Substitutions in a minibinder against ribosome-recycling factor

The target is ribosome-recycling factor from a Planctomycetota bacterium.

Target sequence: MPYDDIYLDASDRMDKAVQHLRDQYRTVRSSRATPGLIENVRVDYYGAPTPLKQIAGIGAPDPQLLVIKPYDPNAVEAIQKAIQASSLGLTPAVDGRIIRVVVPPLSEERRRQIAAQLRHMAEEAKVAIRNVRRDALKAAEQEKKDGILTEDEFFRLKDDVQELTDEHEASVETALKQKTDEIMEV

Starting binder: MEEILEAFEDLLREFARYAERMAEKFQEKRENGQEFDEDEYEDFYFKMKSFFRRFLYLLRRLRRQ

A model of the two together, with the target as the first chain:
């Protein structure tokens, strides 16, 4: 990536840290049935790994049930197999051309364990964001020494990078709150 | 000045590629009778915020703020 700009490089790296956390949270089982629980499961569709949402309609008619309606009836077995092979601990049941998945409720103890796991992942993301800030400030200080940045430009960049950091840490906290609320929902 | 304009061009090209991918996603959803879910809307919102932030930064740089 040809980012020579300190701010733009920091923005890109911080964006990636937040996206990584969001991807991690998508793999964490929620307490109720939502299409998000299984939609990114990779299905072997005619030899190509394909996200489930691209080859099936996914509904949650009640809090403990997912219903999967493949657009192609020939995909039923592949979808069943992919869900069974996932780390989600779900047992699909084929009912004609649809696949039904019972999502049992999480115990209070398990919910607390998952919430602690979510907090740990969020802390790792914040560390990554702060490391990006550190690298950006180090580069900015070097450019000041080299005469590329004036004193005023340096302090403005420092403020801009701090604002970037605050925004990305806020995004981490938002993701944590949203996923924790999803897990704790009764 | 030239470095800022190059960065602006690069960001515009990145945005154009993203917009094309989103247009393809909209077409796929329409053809398959699918709807966007919460995760897809969150991804779009996150990406758009990133583009806006970077565009505004570069505009400020061009005004020598």
């Amino acid at each position: 990536m040809p980012y020579d700009d300190i701010y733009l490089d920091a923005s890109d790296r911080m964006d990636k840290a937040v996206q990584h956390l969001r991807d991690q949270y998508r793999t964490v089982r929620s307490s109720r049935a939502t299409p998000g629980l299984i939609e990114n499961v990779r299905v072997d569709y005619y030899g190509a790994p394909t996200p489930l949402k691209q080859i099936a309609g996914i509904g949650a008619p009640d809090p403990q049930l997912l219903v999967i309606k493949p657009y192609d009836p020939n995909a039923v077995e592949a979808i069943q197999k992919a869900i069974q092979a996932s780390s989600l601990g779900l047992t699909p049941a084929v009912d004609g051309r649809i696949i039904r998945v019972v999502v049992p409720p999480l115990s209070e103890e398990r919910r607390r364990q998952i919430a602690a796991q979510l907090r740990h992942m969020a802390e790792e993301a914040k560390v990554a964001i702060r490391n990006v800030r550190r690298d950006a400030l180090k580069a900015a200080e070097q450019e000041k020494k080299d005469g590329i940045l004036t004193e005023d430009e340096f302090f403005r960049l420092k403020d801009d990078v701090q604002e970037l950091t605050d925004e990305h840490e806020a995004s981490v906290e938002t993701a944590l709150k949203q996923k924790t609320d999803e897990i704790m929902e009764v | 000045m030239e470095e800022i304009l190059e960065a602006f061009e690069d960001l515009l090209r990145e945005f154009a590629r993203y917009a094309e991918r989103m247009a393809e996603k909209f077409q796929e959803k329409r053809e398959n009778g699918q709807e966007f879910d919460e995760d897809e809307y969150e991804d779009f919102y996150f990406k758009m915020k990133s583009f806006f932030r970077r565009f505004l930064y570069l505009l400020r740089r061009l005004r020598r703020q």

All structures and binding outcomes here come from computation, and none has been measured.

The first design changes binder asparagine 32 to aspartate and tyrosine 57 to histidine. Asn32, in the first helix, has no stable target contact. Tyr57, in the second, lies against target Asp5, Tyr7 and Leu8 and hydrogen-bonds to Asp5. For predicted binding, the pair is harmful, so the starting binder remains the running best. Asp32 makes no lasting contact, while His57 meets target Tyr3, Asp4 and Tyr7 but leaves Leu8. A smaller, more polar ring may suit this patch less well.

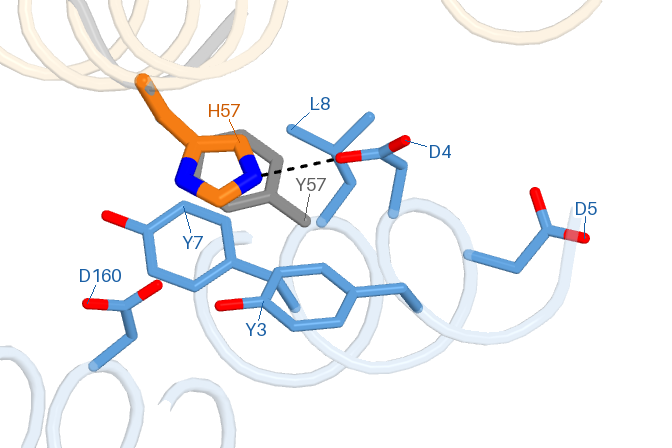
Tyrosine 57 to histidine near target Tyr3, Asp4, Asp5, Tyr7 and Leu8, with the old side chain gray, the new one orange and target residues blue. Only one of the repeated predictions is pictured each time, with dashes for its possible hydrogen bonds; the discussion ignores those that don't recur across predictions.

The next design changes asparagine 32 to valine, glutamate 42 to glycine and arginine 54 to lysine. In the second helix, Glu42 grazes target Arg22 and Gln178, and Arg54 rests on target Leu8 and Ser11. The bottom line is improved predicted binding, and all three are kept. The binder shifts: Val32 brushes target Tyr71, Gly42 makes a backbone hydrogen bond to Arg22, and Lys54 keeps Leu8 while forming a salt bridge with target Asp12. Any of these could contribute.

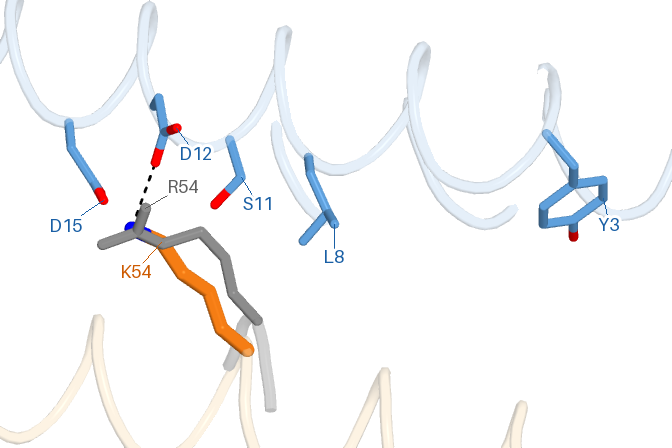
Arginine 54 to lysine near target Leu8, Ser11, Asp12 and Asp15.

Leucine 58 to serine replaces a second-helix residue that only skims target Leu8. The model flags it as probably far looser than the running best. Ser58 has no stable target contact. So small a lost contact hardly explains the drop; perhaps leucine also supports the binder's own fold.

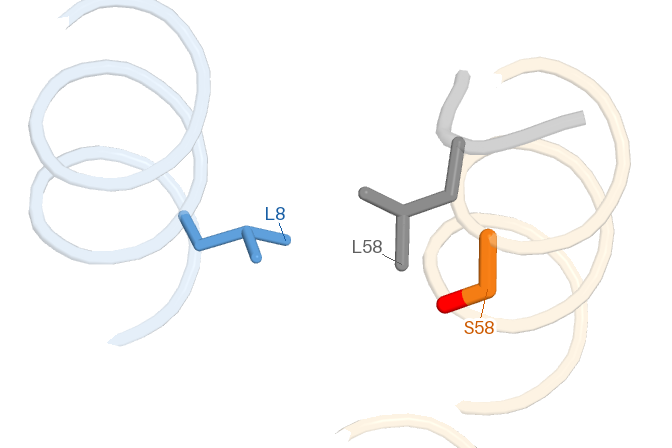
Leucine 58 to serine beside target Leu8.

Leucine 58 to phenylalanine alters the same light contact. According to the structural model, binding is essentially unaffected, and Leu58 stays. Phe58 sits more fully against target Leu8, while binder Arg61 stops packing against target Asp4. With the serine result, this suggests that either large hydrophobic side chain will serve.

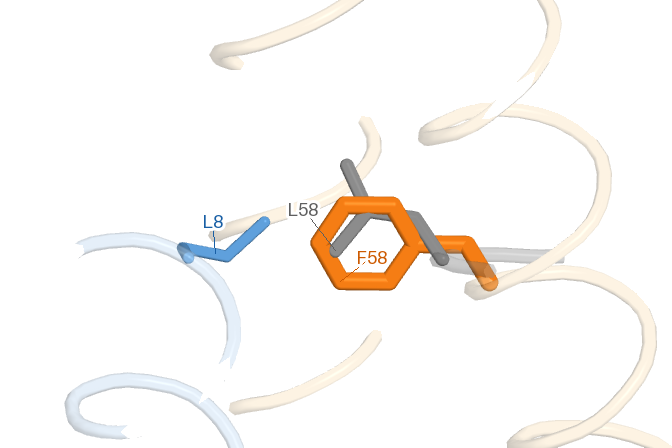
Leucine 58 to phenylalanine beside target Leu8.

Next comes tyrosine 57 to phenylalanine. In the running best, Tyr57 lies against target Tyr3, Asp4, Tyr7 and Leu8 and hydrogen-bonds to Asp4. The substitution is predicted to strengthen binding and is carried forward. Phe57 keeps the packing without the hydrogen bond. A partly buried hydroxyl may cost more in lost water interactions than its bond repays.

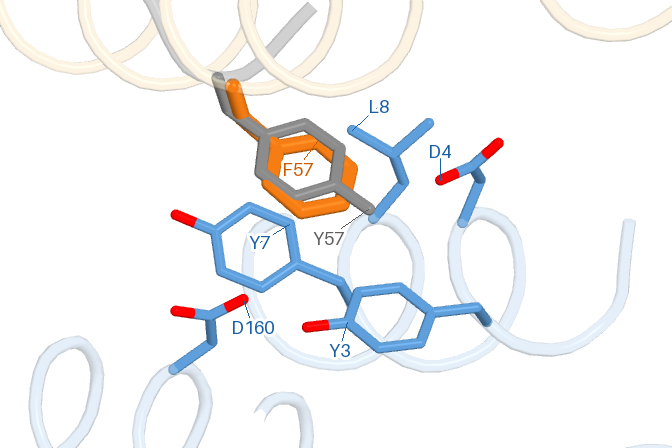
Tyrosine 57 to phenylalanine among target Tyr3, Asp4, Tyr7 and Leu8.

Arginine 53 to aspartate reverses a second-helix charge that pairs with target Asp15 and Glu167, on a side chain resting against target Leu164. For modelled binding, this is detrimental, and Arg53 stays. Asp53 loses those contacts and sits near the negative Glu167, so repulsion probably replaces attraction.

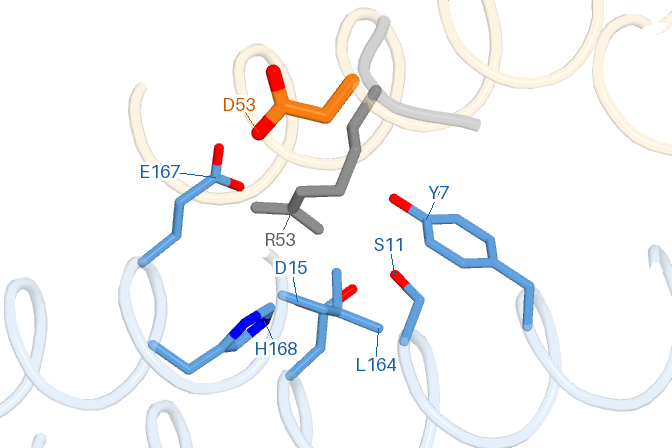
Arginine 53 to aspartate near target Asp15, Leu164 and Glu167.

Another design changes phenylalanine 46, lysine 49 and phenylalanine 57 each to tyrosine. Along the second helix, Phe46 covers target Asp15 and Val18, Lys49 grazes target Ser171, and Phe57 occupies its patch by target Tyr7. The net result is much poorer predicted binding, and the design is dropped. Tyr46 and Tyr57 add hydrogen bonds to Asp15 and Asp4 respectively, while Tyr49 makes only glancing contact. Tyrosine has already proved less favorable at 57 in the model, but the other substitutions may share the blame.

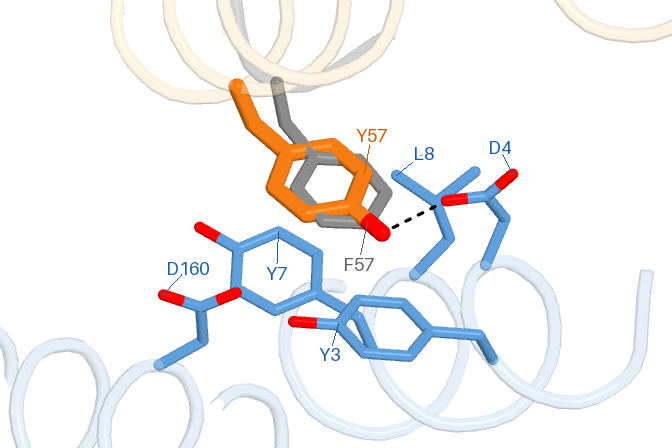
Phenylalanine 57 to tyrosine among target Tyr3, Asp4, Tyr7 and Leu8.

Aspartate 39 to leucine affects a second-helix residue with a salt bridge to target Arg26 and a backbone hydrogen bond to target Arg22. It registers as probably looser than the running best and is discarded. Leu39 keeps the backbone bond and leans on Arg26, but this modest packing apparently cannot replace the charge pair.

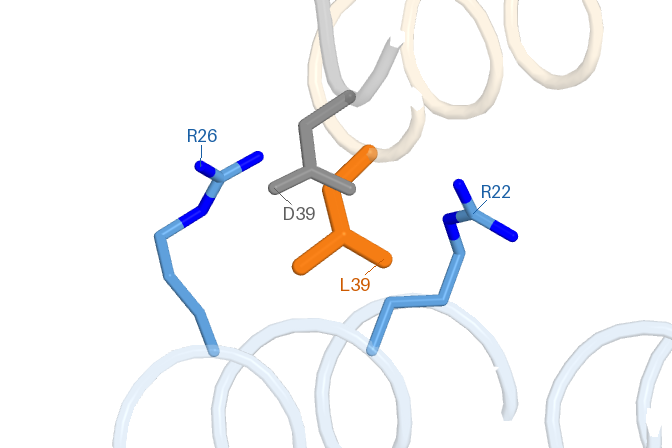
Aspartate 39 to leucine beside target Arg22 and Arg26.

The following design changes alanine 7 to lysine, aspartate 39 to tryptophan and arginine 53 to lysine. Ala7, in the first helix, just reaches target Leu8, while Asp39 and Arg53 hold the salt bridges described above. According to the model, binding increases, making this the running best. Lys7 lies against target Asp4 and Leu8 and pairs with Asp5. Trp39 spreads across target Arg22, Tyr25, Arg26, Gln178 and Lys179 and hydrogen-bonds to Glu182. Lys53 pairs with target Glu163 and Glu167. Broad ring packing and matched charges both plausibly help, though their shares are unknown.

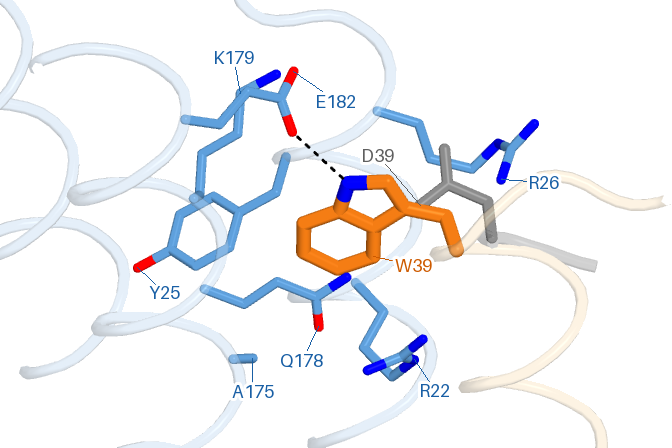
Aspartate 39 to tryptophan among target Arg22, Tyr25, Arg26, Gln178, Lys179 and Glu182.

Tryptophan 39 to methionine, with lysine 49 to threonine, replaces that broad ring and a side chain now hydrogen-bonded to target Ser171. The predicted effect is to weaken binding, so neither is kept. Met39 retains only the backbone bond and packing on target Arg26, and Thr49 has no lasting contact. Either loss could matter.

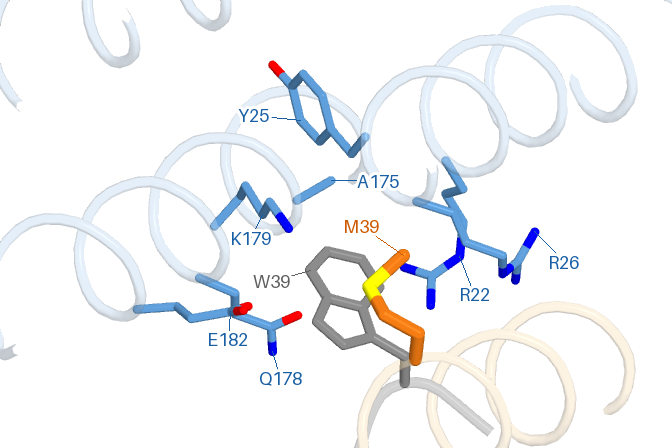
Tryptophan 39 to methionine near target Arg22, Tyr25, Arg26 and Glu182.

Glutamate 38 to aspartate shortens a second-helix residue that grazes target Gln178. For predicted binding, it is inconsequential, and Glu38 stays. Asp38 has the same charge and the same faint contact, which probably explains the tolerance.

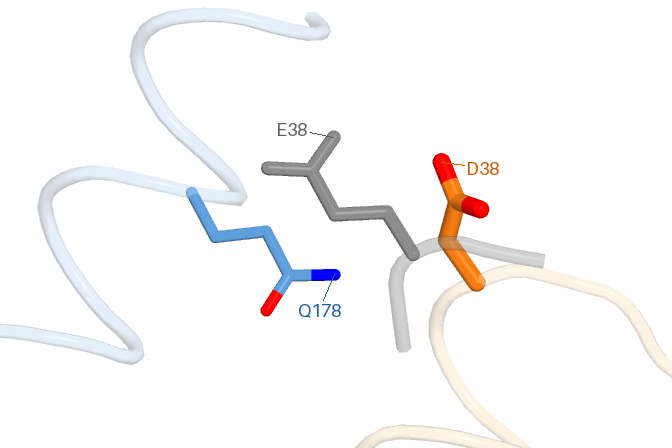
Glutamate 38 to aspartate beside target Gln178.

Glutamate 3 to tryptophan comes with arginine 61 to valine. Glu3, in the first helix, hydrogen-bonds to the backbone of target Met1. Arg61, in the second, rests on target Tyr3 and forms a salt bridge with Asp4. The bottom line is poorer computed binding, and the pair is set aside. Trp3 lies against Met1 and Asp4, and Val61 touches only Asp4. Hydrophobic packing seems a poor exchange for the polar bonds here.

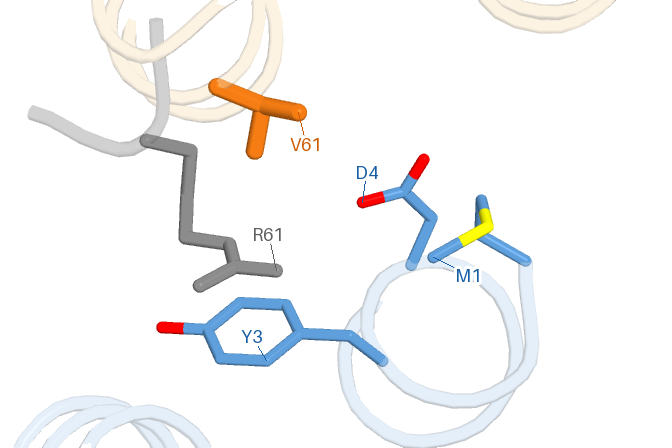
Arginine 61 to valine near target Met1, Tyr3 and Asp4.

Phenylalanine 46 to leucine accompanies arginine 60 to glutamine. Phe46 covers target Asp15 and Val18, and Arg60, in the second helix, pairs with target Asp160. The model flags the design as probably indistinguishable from the running best, which stands. Leu46 packs against target Arg22 instead, and Gln60 has no stable contact. The original contacts may be dispensable, unless the effects cancel.

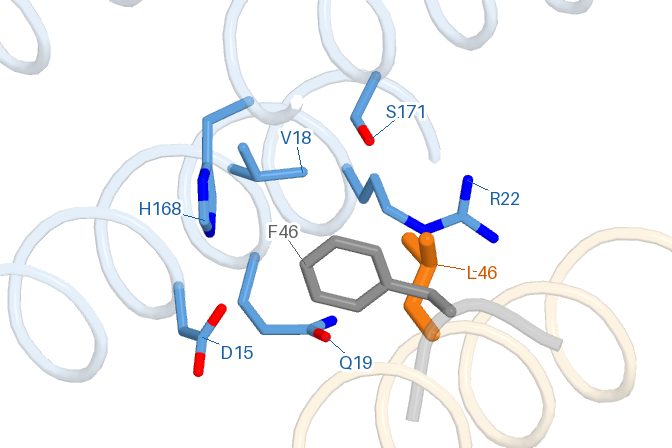
Phenylalanine 46 to leucine near target Asp15, Val18 and Arg22.

The next design changes glutamate 40 to glutamine, lysine 49 to glycine and phenylalanine 57 to lysine. Glu40, in the second helix, skims target Arg26, Lys49 bonds to target Ser171, and Phe57 covers the patch by target Tyr7. According to the model, binding decreases sharply, and the design is dropped. No reliable placement emerges, so new contacts cannot be read. Losing the ring is a plausible cause, as is a helix-destabilizing glycine.

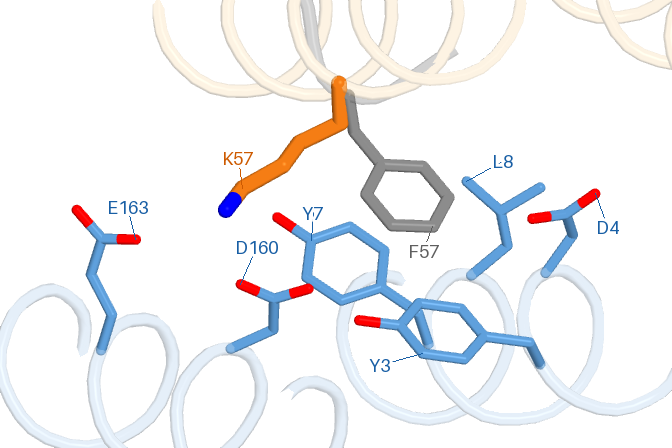
Phenylalanine 57 to lysine, laid onto the earlier pose, near target Tyr3, Asp4, Tyr7 and Leu8.

Lysine 54 to arginine, phenylalanine 57 to leucine and arginine 61 to glutamine alter successive helical turns. Lys54 touches target Leu8 and pairs with Asp15, while Phe57 and Arg61 both meet target Tyr3 and Asp4. Together they are predicted to weaken binding greatly, and none is kept. The model cannot place this binder with confidence. Removing a ring and a neighboring salt bridge may undermine this end of the interface.

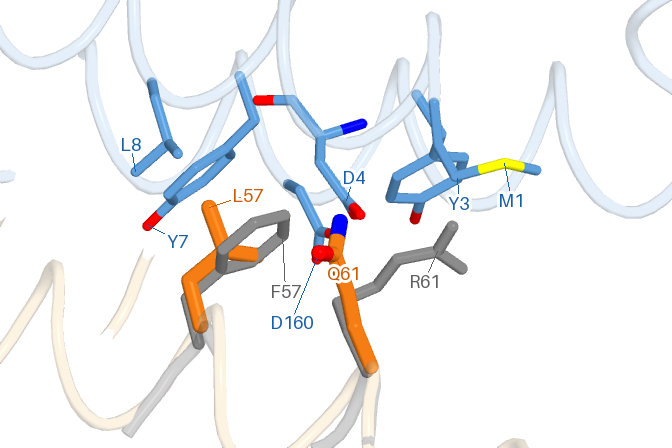
Phenylalanine 57 to leucine and arginine 61 to glutamine, laid onto the earlier pose, near target Tyr3, Asp4, Tyr7 and Leu8.

Another design changes isoleucine 4 to lysine, aspartate 37 to tyrosine and lysine 53 to aspartate. Ile4, in the first helix, brushes target Asp4, Asp37 in the loop pairs with target Arg26, and Lys53 pairs with target Glu163 and Glu167. For predicted binding, the set is very harmful, and it is discarded. Lys4 meets target Met1, Tyr37 grazes target Pro35, and Asp53 again faces Glu167. Lost salt bridges and repulsion probably contribute.

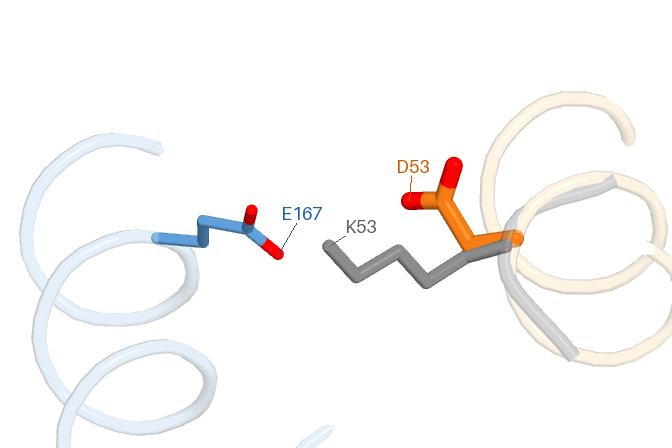
Lysine 53 to aspartate beside target Glu167, with the old binder laid onto the new pose.

Aspartate 37 to phenylalanine, arginine 60 to methionine and arginine 64 to leucine remove charges facing target Arg26, Asp160 and Arg156, respectively. The outcome is far poorer modelled binding, and the running best stands. None of the new side chains holds a target contact. Since Arg60 was replaced earlier without clear cost, and Arg64 faced a like charge, suspicion falls on losing Asp37, though this is not isolated.

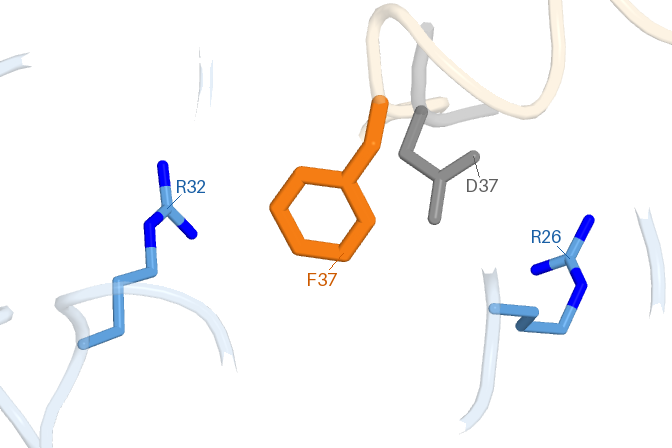
Aspartate 37 to phenylalanine near target Arg26 and Arg32.

Glutamine 34 to phenylalanine is paired with arginine 64 to glutamate. Gln34, in the loop, has no stable target contact, and Arg64, at the end of the second helix, lies near the like-charged target Arg156. The model flags this as probably tighter than the running best, and both are kept. Phe34 makes no lasting contact, while Glu64 forms a salt bridge with Arg156 and binder Arg60 gains a hydrogen bond to target Tyr3. Turning repulsion into attraction is the likelier explanation, although neither substitution is tested alone.

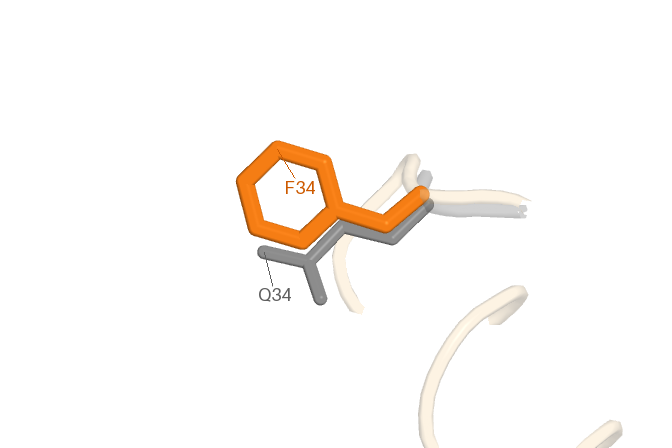
Glutamine 34 to phenylalanine, with no target residue close enough to be drawn.

That design is the overall best, with a confidently modelled interface and far better predicted binding than the start. It carries Lys7, Val32, Phe34, Trp39, Gly42, Lys53, Lys54, Phe57 and Glu64.

Final binder: MEEILEKFEDLLREFARYAERMAEKFQEKREVGFEFDEWEYGDFYFKMKSFFKKFLFLLRRLREQ

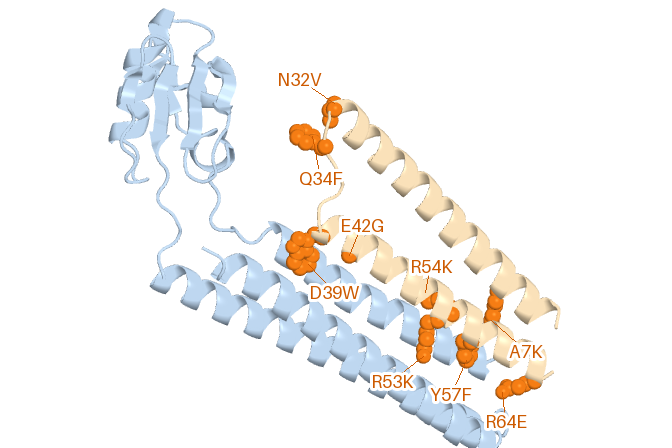
The final complex, with the target pale blue, the binder pale orange and side chains that differ from the start as orange spheres.

The predictions favor a binder whose second helix carries aromatic rings at well-separated sites: phenylalanine at 57 against target Tyr3, Tyr7 and Leu8, and tryptophan at 39 across target Arg22, Tyr25, Gln178 and Lys179. They favor positive side chains at binder positions 7, 53, 54 and 61, facing the target's acidic residues, and negative ones at 37 and 64, near target Arg26 and Arg156. Much of this evidence comes from combined substitutions. Position 58 appears to need hydrophobic bulk, while 38, 46 and 60 show some tolerance. The predictions argue against aspartate at 53, serine at 58, polar groups at 57, and trading a salt bridge for a small hydrophobic contact.